# A nanobody against UPF0235 protein FHP06_08210

The target is UPF0235 protein FHP06_08210 from Actinomycetota, possibly just one domain of it.

Target sequence: MRVTIRVRPGARKPEVGGTHDGALVVKVAAVPEGGRATQAALVALAEALGVPRRDVTLVTGMTSRTKIVEIPEESAPVYEALTHLP

Starting nanobody, numbered sequentially along the chain: QVQLQESGGGLVQAGGSLRLSCAASGTLSGVFLMGWYRQAPGKERELVAGITSGGGTFYADSVKGRFTISRDNAKNTVYLQMNSLKPEDTAVYYCAVLKRLSSSSTYAKIYWGQGTQVTVSS

Structure prediction before any mutation:
Amino acid sequence: MRVTIRVRPGARKPEVGGTHDGALVVKVAAVPEGGRATQAALVALAEALGVPRRDVTLVTGMTSRTKIVEIPEESAPVYEALTHLP
Amino acid sequence: QVQLQESGGGLVQAGGSLRLSCAASGTLSGVFLMGWYRQAPGKERELVAGITSGGGTFYADSVKGRFTISRDNAKNTVYLQMNSLKPEDTAVYYCAVLKRLSSSSTYAKIYWGQGTQVTVSS
């Protein structure tokens, strides 16, 4: 399934939860340089969903903080719950 | 490592009420959300209501104003009060717990109860 995420680089620690304009917020410690924040966001999202990293793939938005990602359908219950966190 | 036991399901007429209970046991450190999902035949499992460790609650639009989630921390139990029940609420209801396995990462795991049937007759 495809979902929209909003990446926030430079955070003190990784955190996944809540929404910004309907996009799931993914906070990462990595800086927004050389694709590092993107890679860290996909890792943090996979961990938060409890799925293998290889099952979370970028669809669009390599250079954008707003990205479309592909996630497994079986992760939908966890994804939905994360969107409701403060 | 977390065990969940639901109770309180059953058959009820439209407009009636039921109260579901979910008792959690095992290793509960790191739990950040407890909640209820439901699954009707041929449909995907959907989130109904949840309560965060900070006490914030949320509801699916389809149940808002009719369902109320609450928690008894002393018993590690969450409740779902379901009022004004409709035939569309007919489903298996699953208690769920989301637990972080490390304070230094986002890694989380969902734990499921066995489910309790709710049937709303017209």

All structures and effects on binding here are computed, so they are plausible guesses rather than measurements.

## CDR3 and CDR2 beside the target's helices

Step 1. What follows from A to E at position 108 in CDR3, where the binder's backbone hydrogen-bonds to the backbone of target E47?

Prediction: Affinity falls sharply. E108 rests against target A48, and the hydrogen bond is gone. A longer, negative side chain probably fits poorly so near the acidic E47.

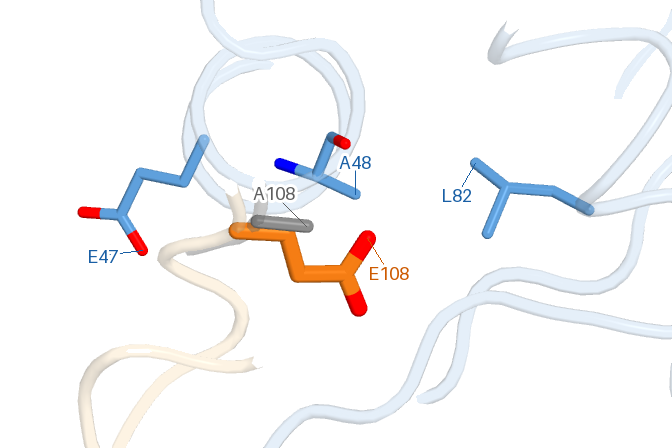
A to E at position 108 near target E47, A48 and L82, with the old side chain gray, the new one orange and target residues blue. In every panel, a dashed line is a polar contact in that particular model; a bond that most other predictions lack is treated as absent in the text.

Step 2. Binder I110, also in CDR3, lies against target V78. What does I to F at position 110 do?

Prediction: There is a large fall in predicted affinity. The binder has no reliable placement on the target. Both side chains are hydrophobic, so the ring's size or shape is the likely problem.

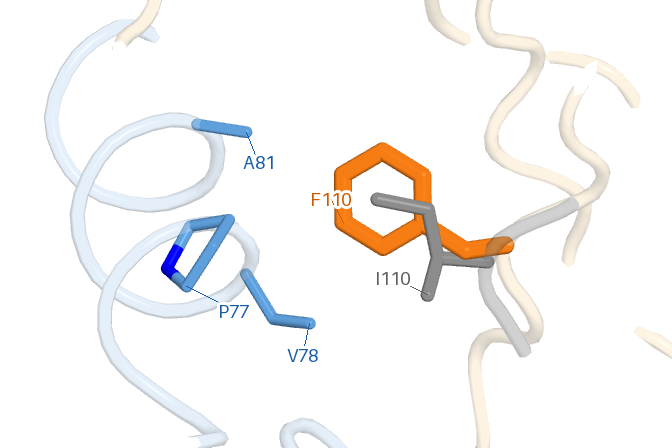
I to F at position 110, with target P77, V78 and A81.

Step 3. In CDR2, binder F58 leans on target H84. How does F to R at position 58 fare?

Prediction: Affinity falls steeply. How the two proteins meet becomes uncertain. A flexible, charged chain may be a poor substitute for a flat ring against histidine.

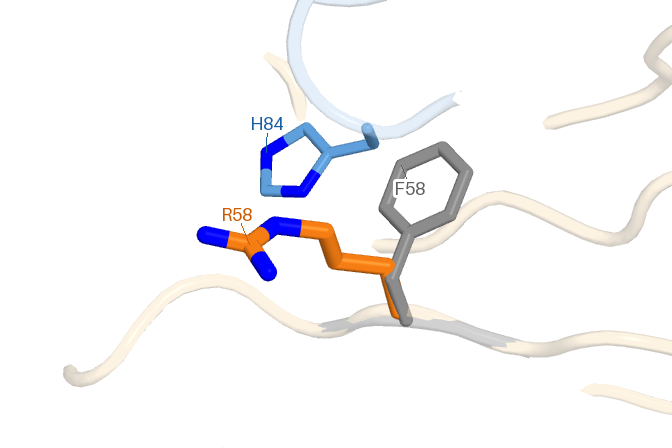
F to R at position 58 near target H84, with the variant laid onto the earlier design's pose.

Step 4. Binder Y107 in CDR3 sits against target E47. What about Y to I at position 107?

Prediction: This change lowers predicted affinity. I107 still meets E47, so the contacts alone do not explain it. A branched side chain with no polar group may make a poor neighbor for the carboxylate.

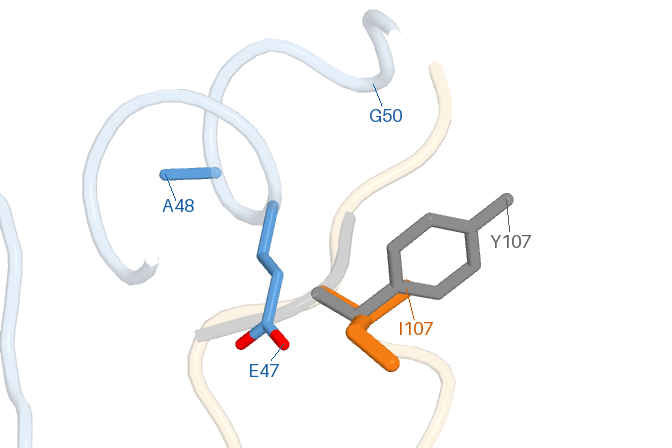
Y to I at position 107, with target E47, A48 and G50.

Step 5. What happens with I to T at position 110, the binder's contact with target V78?

Prediction: Affinity falls. T110 only grazes V78, although binder A108 gains contact with target A48. With phenylalanine also disfavored, this spot seems to suit a medium-sized aliphatic side chain.

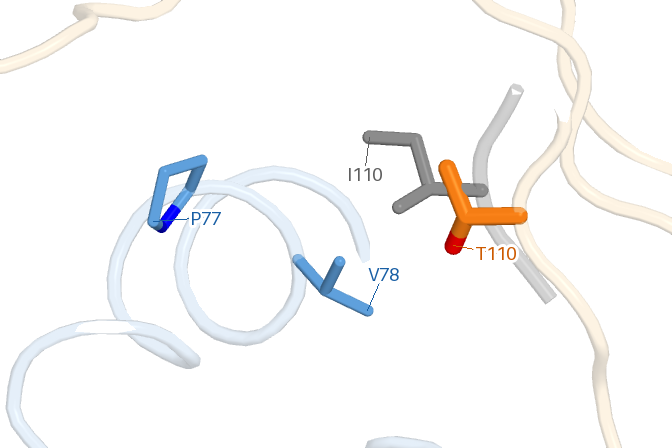
I to T at position 110, with target P77 and V78.

Step 6. How does Y to W at position 107 affect the binder, given that the tyrosine rests on target E47?

Prediction: Affinity stays about level. W107 both touches and hydrogen-bonds to E47, and binder A108 reaches target A48. Bulk is apparently tolerated, but the added contacts bring no clear benefit, and the starting nanobody remains the best design so far.

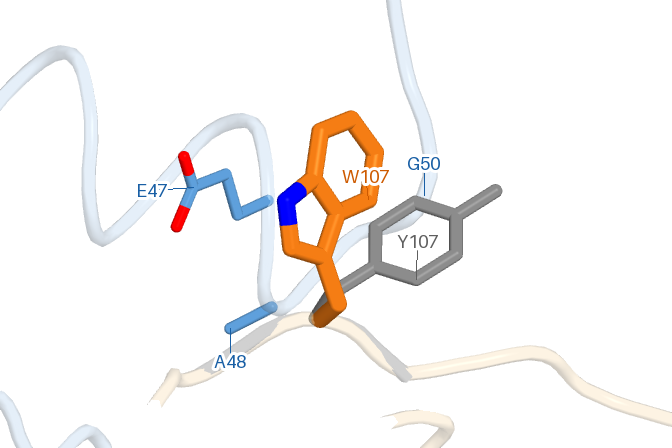
Y to W at position 107, with target E47, A48 and G50.

## CDR1 and the C-terminal end of the target

Step 7. Binder L33 in CDR1 brushes target A81 and L85. What comes of L to R at position 33?

Prediction: A steep fall in predicted affinity follows. No dependable arrangement of the complex emerges. Light as the leucine's contact is, its nonpolar surroundings probably cannot accommodate a long, charged side chain.

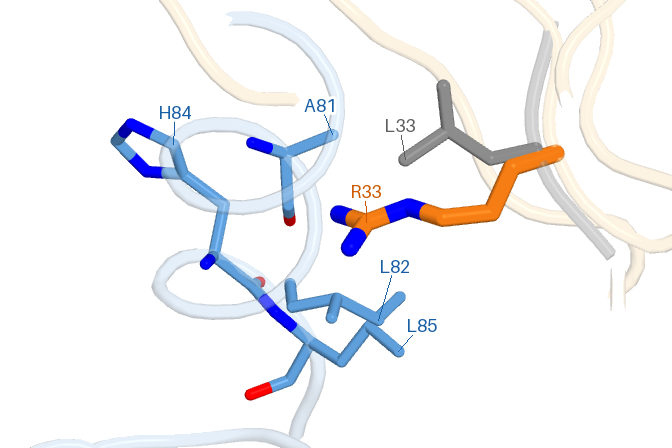
L to R at position 33 near target A81, L82, H84 and L85, with the variant laid onto the earlier design's pose.

## The CDR3 loop and the contact with target H84

Step 8. Binder S105 makes only glancing contact with target E47. What is the effect of S to V at position 105?

Prediction: Affinity falls. V105 has no consistent partner on the target. Binder Y107 gains target G50, while binder T106 loses target A48, suggesting that the branched valine nudges the loop into a less favorable shape.

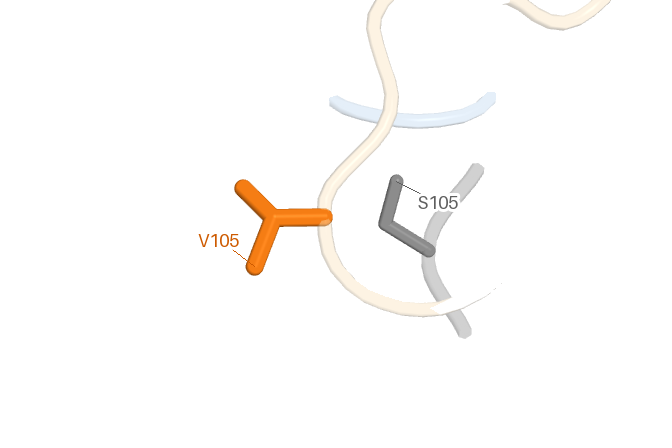
S to V at position 105, with the old binder laid onto the new pose and no target residue close enough to draw.

Step 9. What does F to M at position 58 do to the binder, whose ring there meets target H84?

Prediction: Affinity falls a long way. M58 still touches H84, now joined by binder framework residue L47, but binder T106 loses target E15 and V16. The ring may help seat the whole nanobody, including the distant CDR3 tip.

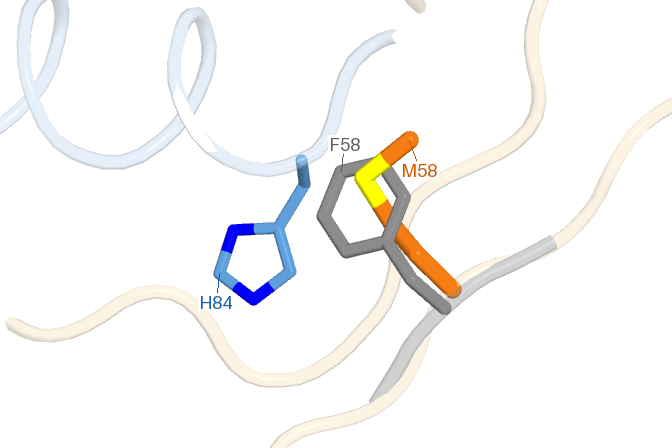
F to M at position 58, with target H84.

Step 10. Binder R100 in CDR3 has no lasting contact with the target. What follows from R to I at position 100?

Prediction: The fall in predicted affinity is large. I100 finds no steady partner either, but the binder shifts and its T106 comes away from target P14, E15 and V16. Arginine may support the loop's shape or offset nearby negative charge; its own contacts give no explanation.

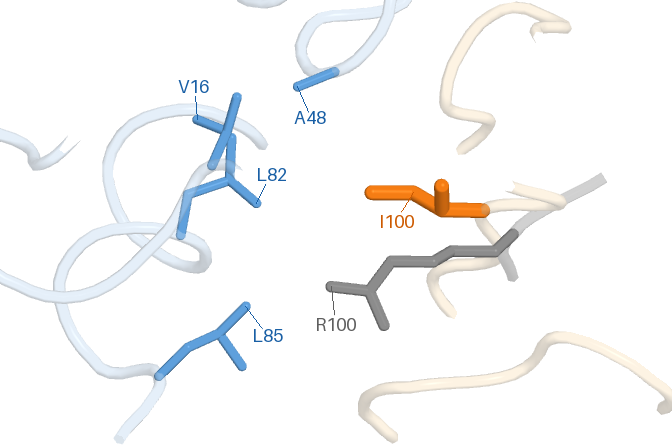
R to I at position 100, with target V16, A48, L82 and L85.

Step 11. How does the binder respond to F to L at position 58, facing target H84?

Prediction: Affinity falls sharply. Binder L58 and L47 both touch H84, but binder F32 loses target L82 and L85, and binder T106 loses target P14. Taken with arginine and methionine, this suggests that the aromatic ring matters more than hydrophobicity alone.

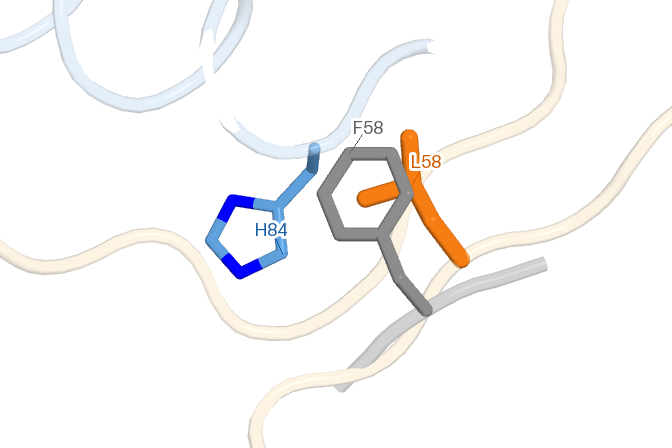
F to L at position 58, with target H84.

## The base and tip of CDR3, and neighboring CDR1

Step 12. At the base of CDR3, binder L98 lightly touches target V78 and A81. What about L to R at position 98?

Prediction: This change brings predicted affinity far down. The binder's position on the target becomes unreliable. Arginine probably puts too much length and charge against these small, nonpolar residues.

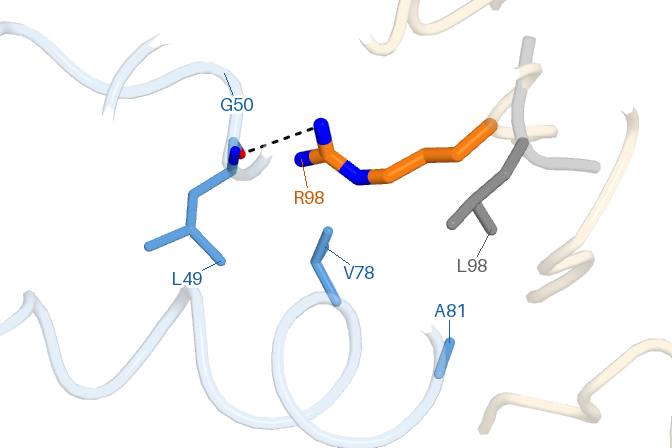
L to R at position 98, with target L49, G50, V78 and A81.

Step 13. What happens with Y to S at position 107, where the binder's ring lies on target E47?

Prediction: Affinity rises, and this becomes the best design so far. S107 only skims target E47 and A48, while binder L33 and L98 now rest more fully on target A81. Serine may suit the polar surroundings and let the binder settle, though the contacts do not establish why.

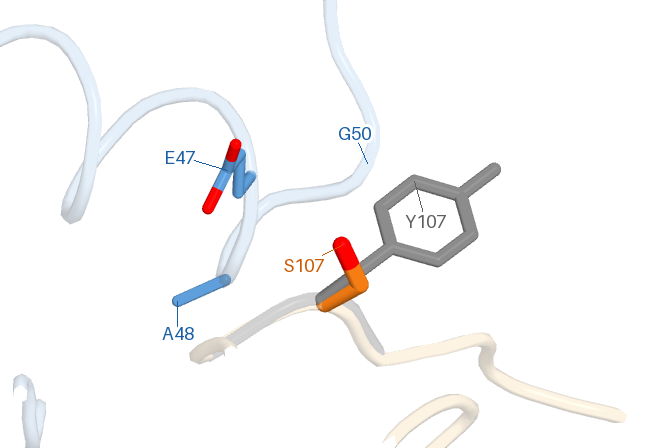
Y to S at position 107, with target E47, A48 and G50.

Step 14. With S107 in place, binder L98 sits against target A81. How does L to V at position 98 fare?

Prediction: Affinity falls steeply. V98 keeps the A81 contact, and binder S107 and A108 even gain hydrogen bonds to the backbone of target E47 and A48, respectively. These contacts do not explain the loss. Since arginine is also disfavored, leucine's particular reach and nonpolar shape may be what fits.

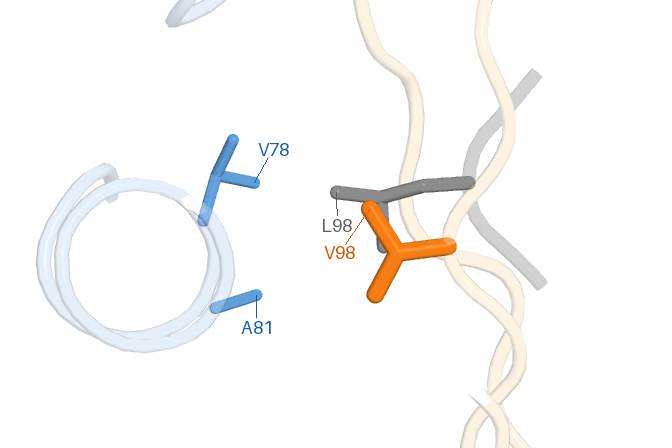
L to V at position 98, with target V78 and A81.

Step 15. Binder S107 just grazes target E47 and A48. What does S to R at position 107 do?

Prediction: Affinity hardly moves, so serine stays. R107 lies against E47, while binder L98 loses its contact with target A81. Size alone cannot explain this position, as serine and arginine fare alike. Polarity may count for more, with the two aromatics behind them and isoleucine last.

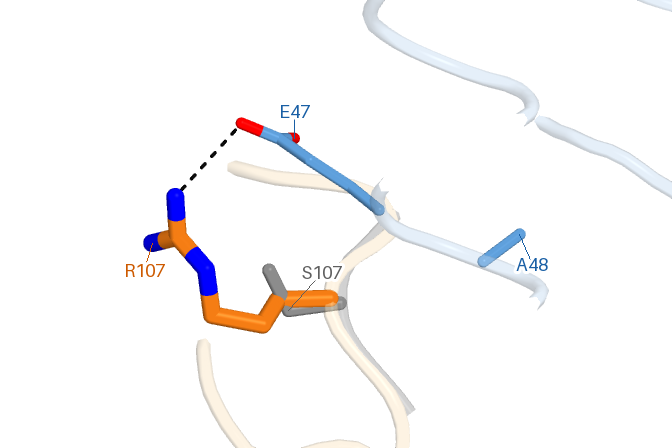
S to R at position 107, with target E47 and A48.

Step 16. Binder L33 now rests on target A81. What comes of L to P at position 33?

Prediction: Predicted affinity takes a large fall. The complex has no trustworthy arrangement. Like arginine, proline removes leucine's nonpolar fit, and its constrained backbone may also distort the end of CDR1.

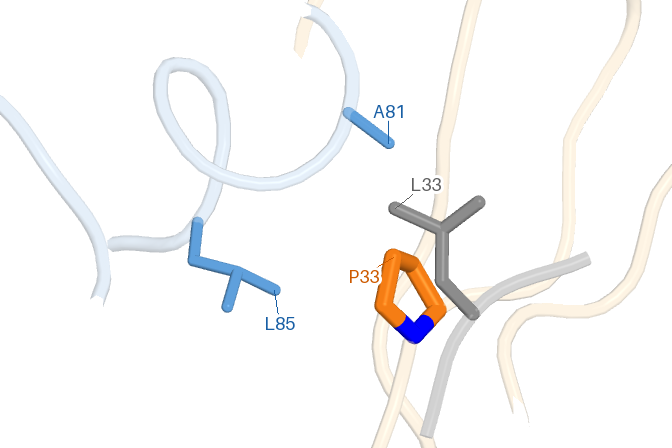
L to P at position 33, with target A81 and L85.

Step 17. Binder T106 touches target P14, E15, V16, A44 and A48, and hydrogen-bonds to E47 and the backbone of A44. What follows from T to P at position 106?

Prediction: Affinity rises, and the change is kept. P106 nestles against target P14, V16, A44 and E47 without threonine's hydrogen bonds, and the backbone of binder S103 gains one to target K13. Proline likely suits this mostly nonpolar hollow and may stiffen the loop in a useful shape.

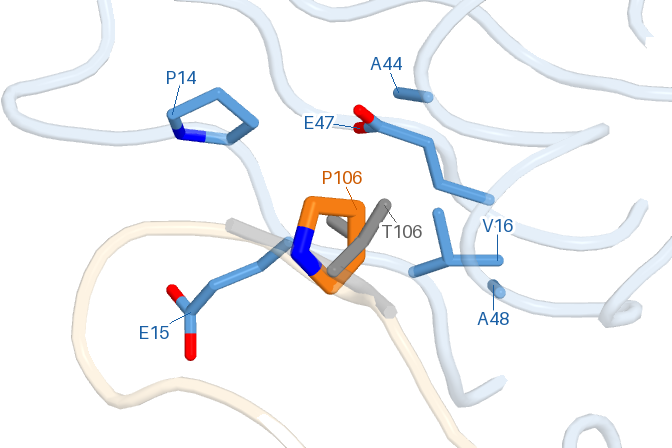
T to P at position 106, with target P14, E15, V16, A44, E47 and A48.

## The whole interface

The best design overall carries Y to S at position 107 and T to P at position 106. Its predicted affinity is far above that of the starting nanobody, and its interface is modelled with confidence.

Final sequence: QVQLQESGGGLVQAGGSLRLSCAASGTLSGVFLMGWYRQAPGKERELVAGITSGGGTFYADSVKGRFTISRDNAKNTVYLQMNSLKPEDTAVYYCAVLKRLSSSSPSAKIYWGQGTQVTVSS

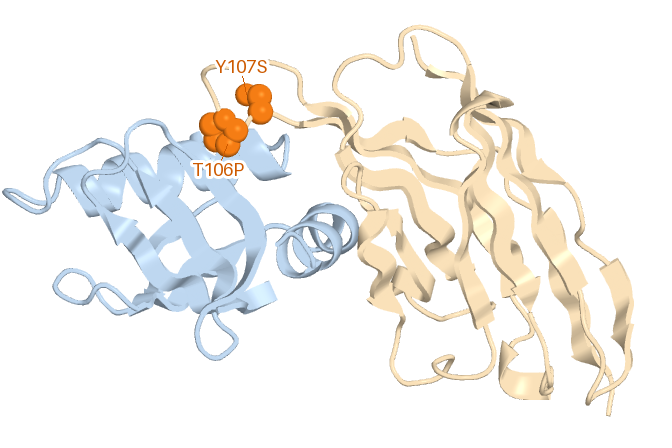
The final complex, with the target pale blue, the binder pale orange and the side chains that differ from the start as orange spheres.

## What this target wants from a binder

The predictions favor closely fitted hydrophobic side chains along the target's C-terminal stretch: binder I110 on target V78, binder L33 and L98 on target A81, and the aromatic ring of binder F58 on target H84. Every replacement tried at these positions lowers predicted affinity.

Other modelled contacts are never varied, so their importance is untested. Binder F32 covers target L82 and L85, framework Y37 and W112 meet target P77, and framework L47 lies on target E80. Binder E44 remains near the like-charged target E73.

At the CDR3 tip, the predictions favor proline at binder position 106, against target P14, V16, A44 and E47, followed by a polar residue at 107, either serine or arginine. They also favor keeping binder R100, S105 and A108, even though these make little direct contact in the final model.

The changes to avoid, by these predictions, are charge against the nonpolar patch, glutamate at binder position 108, loss of the ring at 58, proline at 33, and branched hydrophobic residues at 100, 105 or 107. Added hydrogen bonds alone are no sign of higher predicted affinity here; the fit of each side chain and the shape of the loop appear to matter more.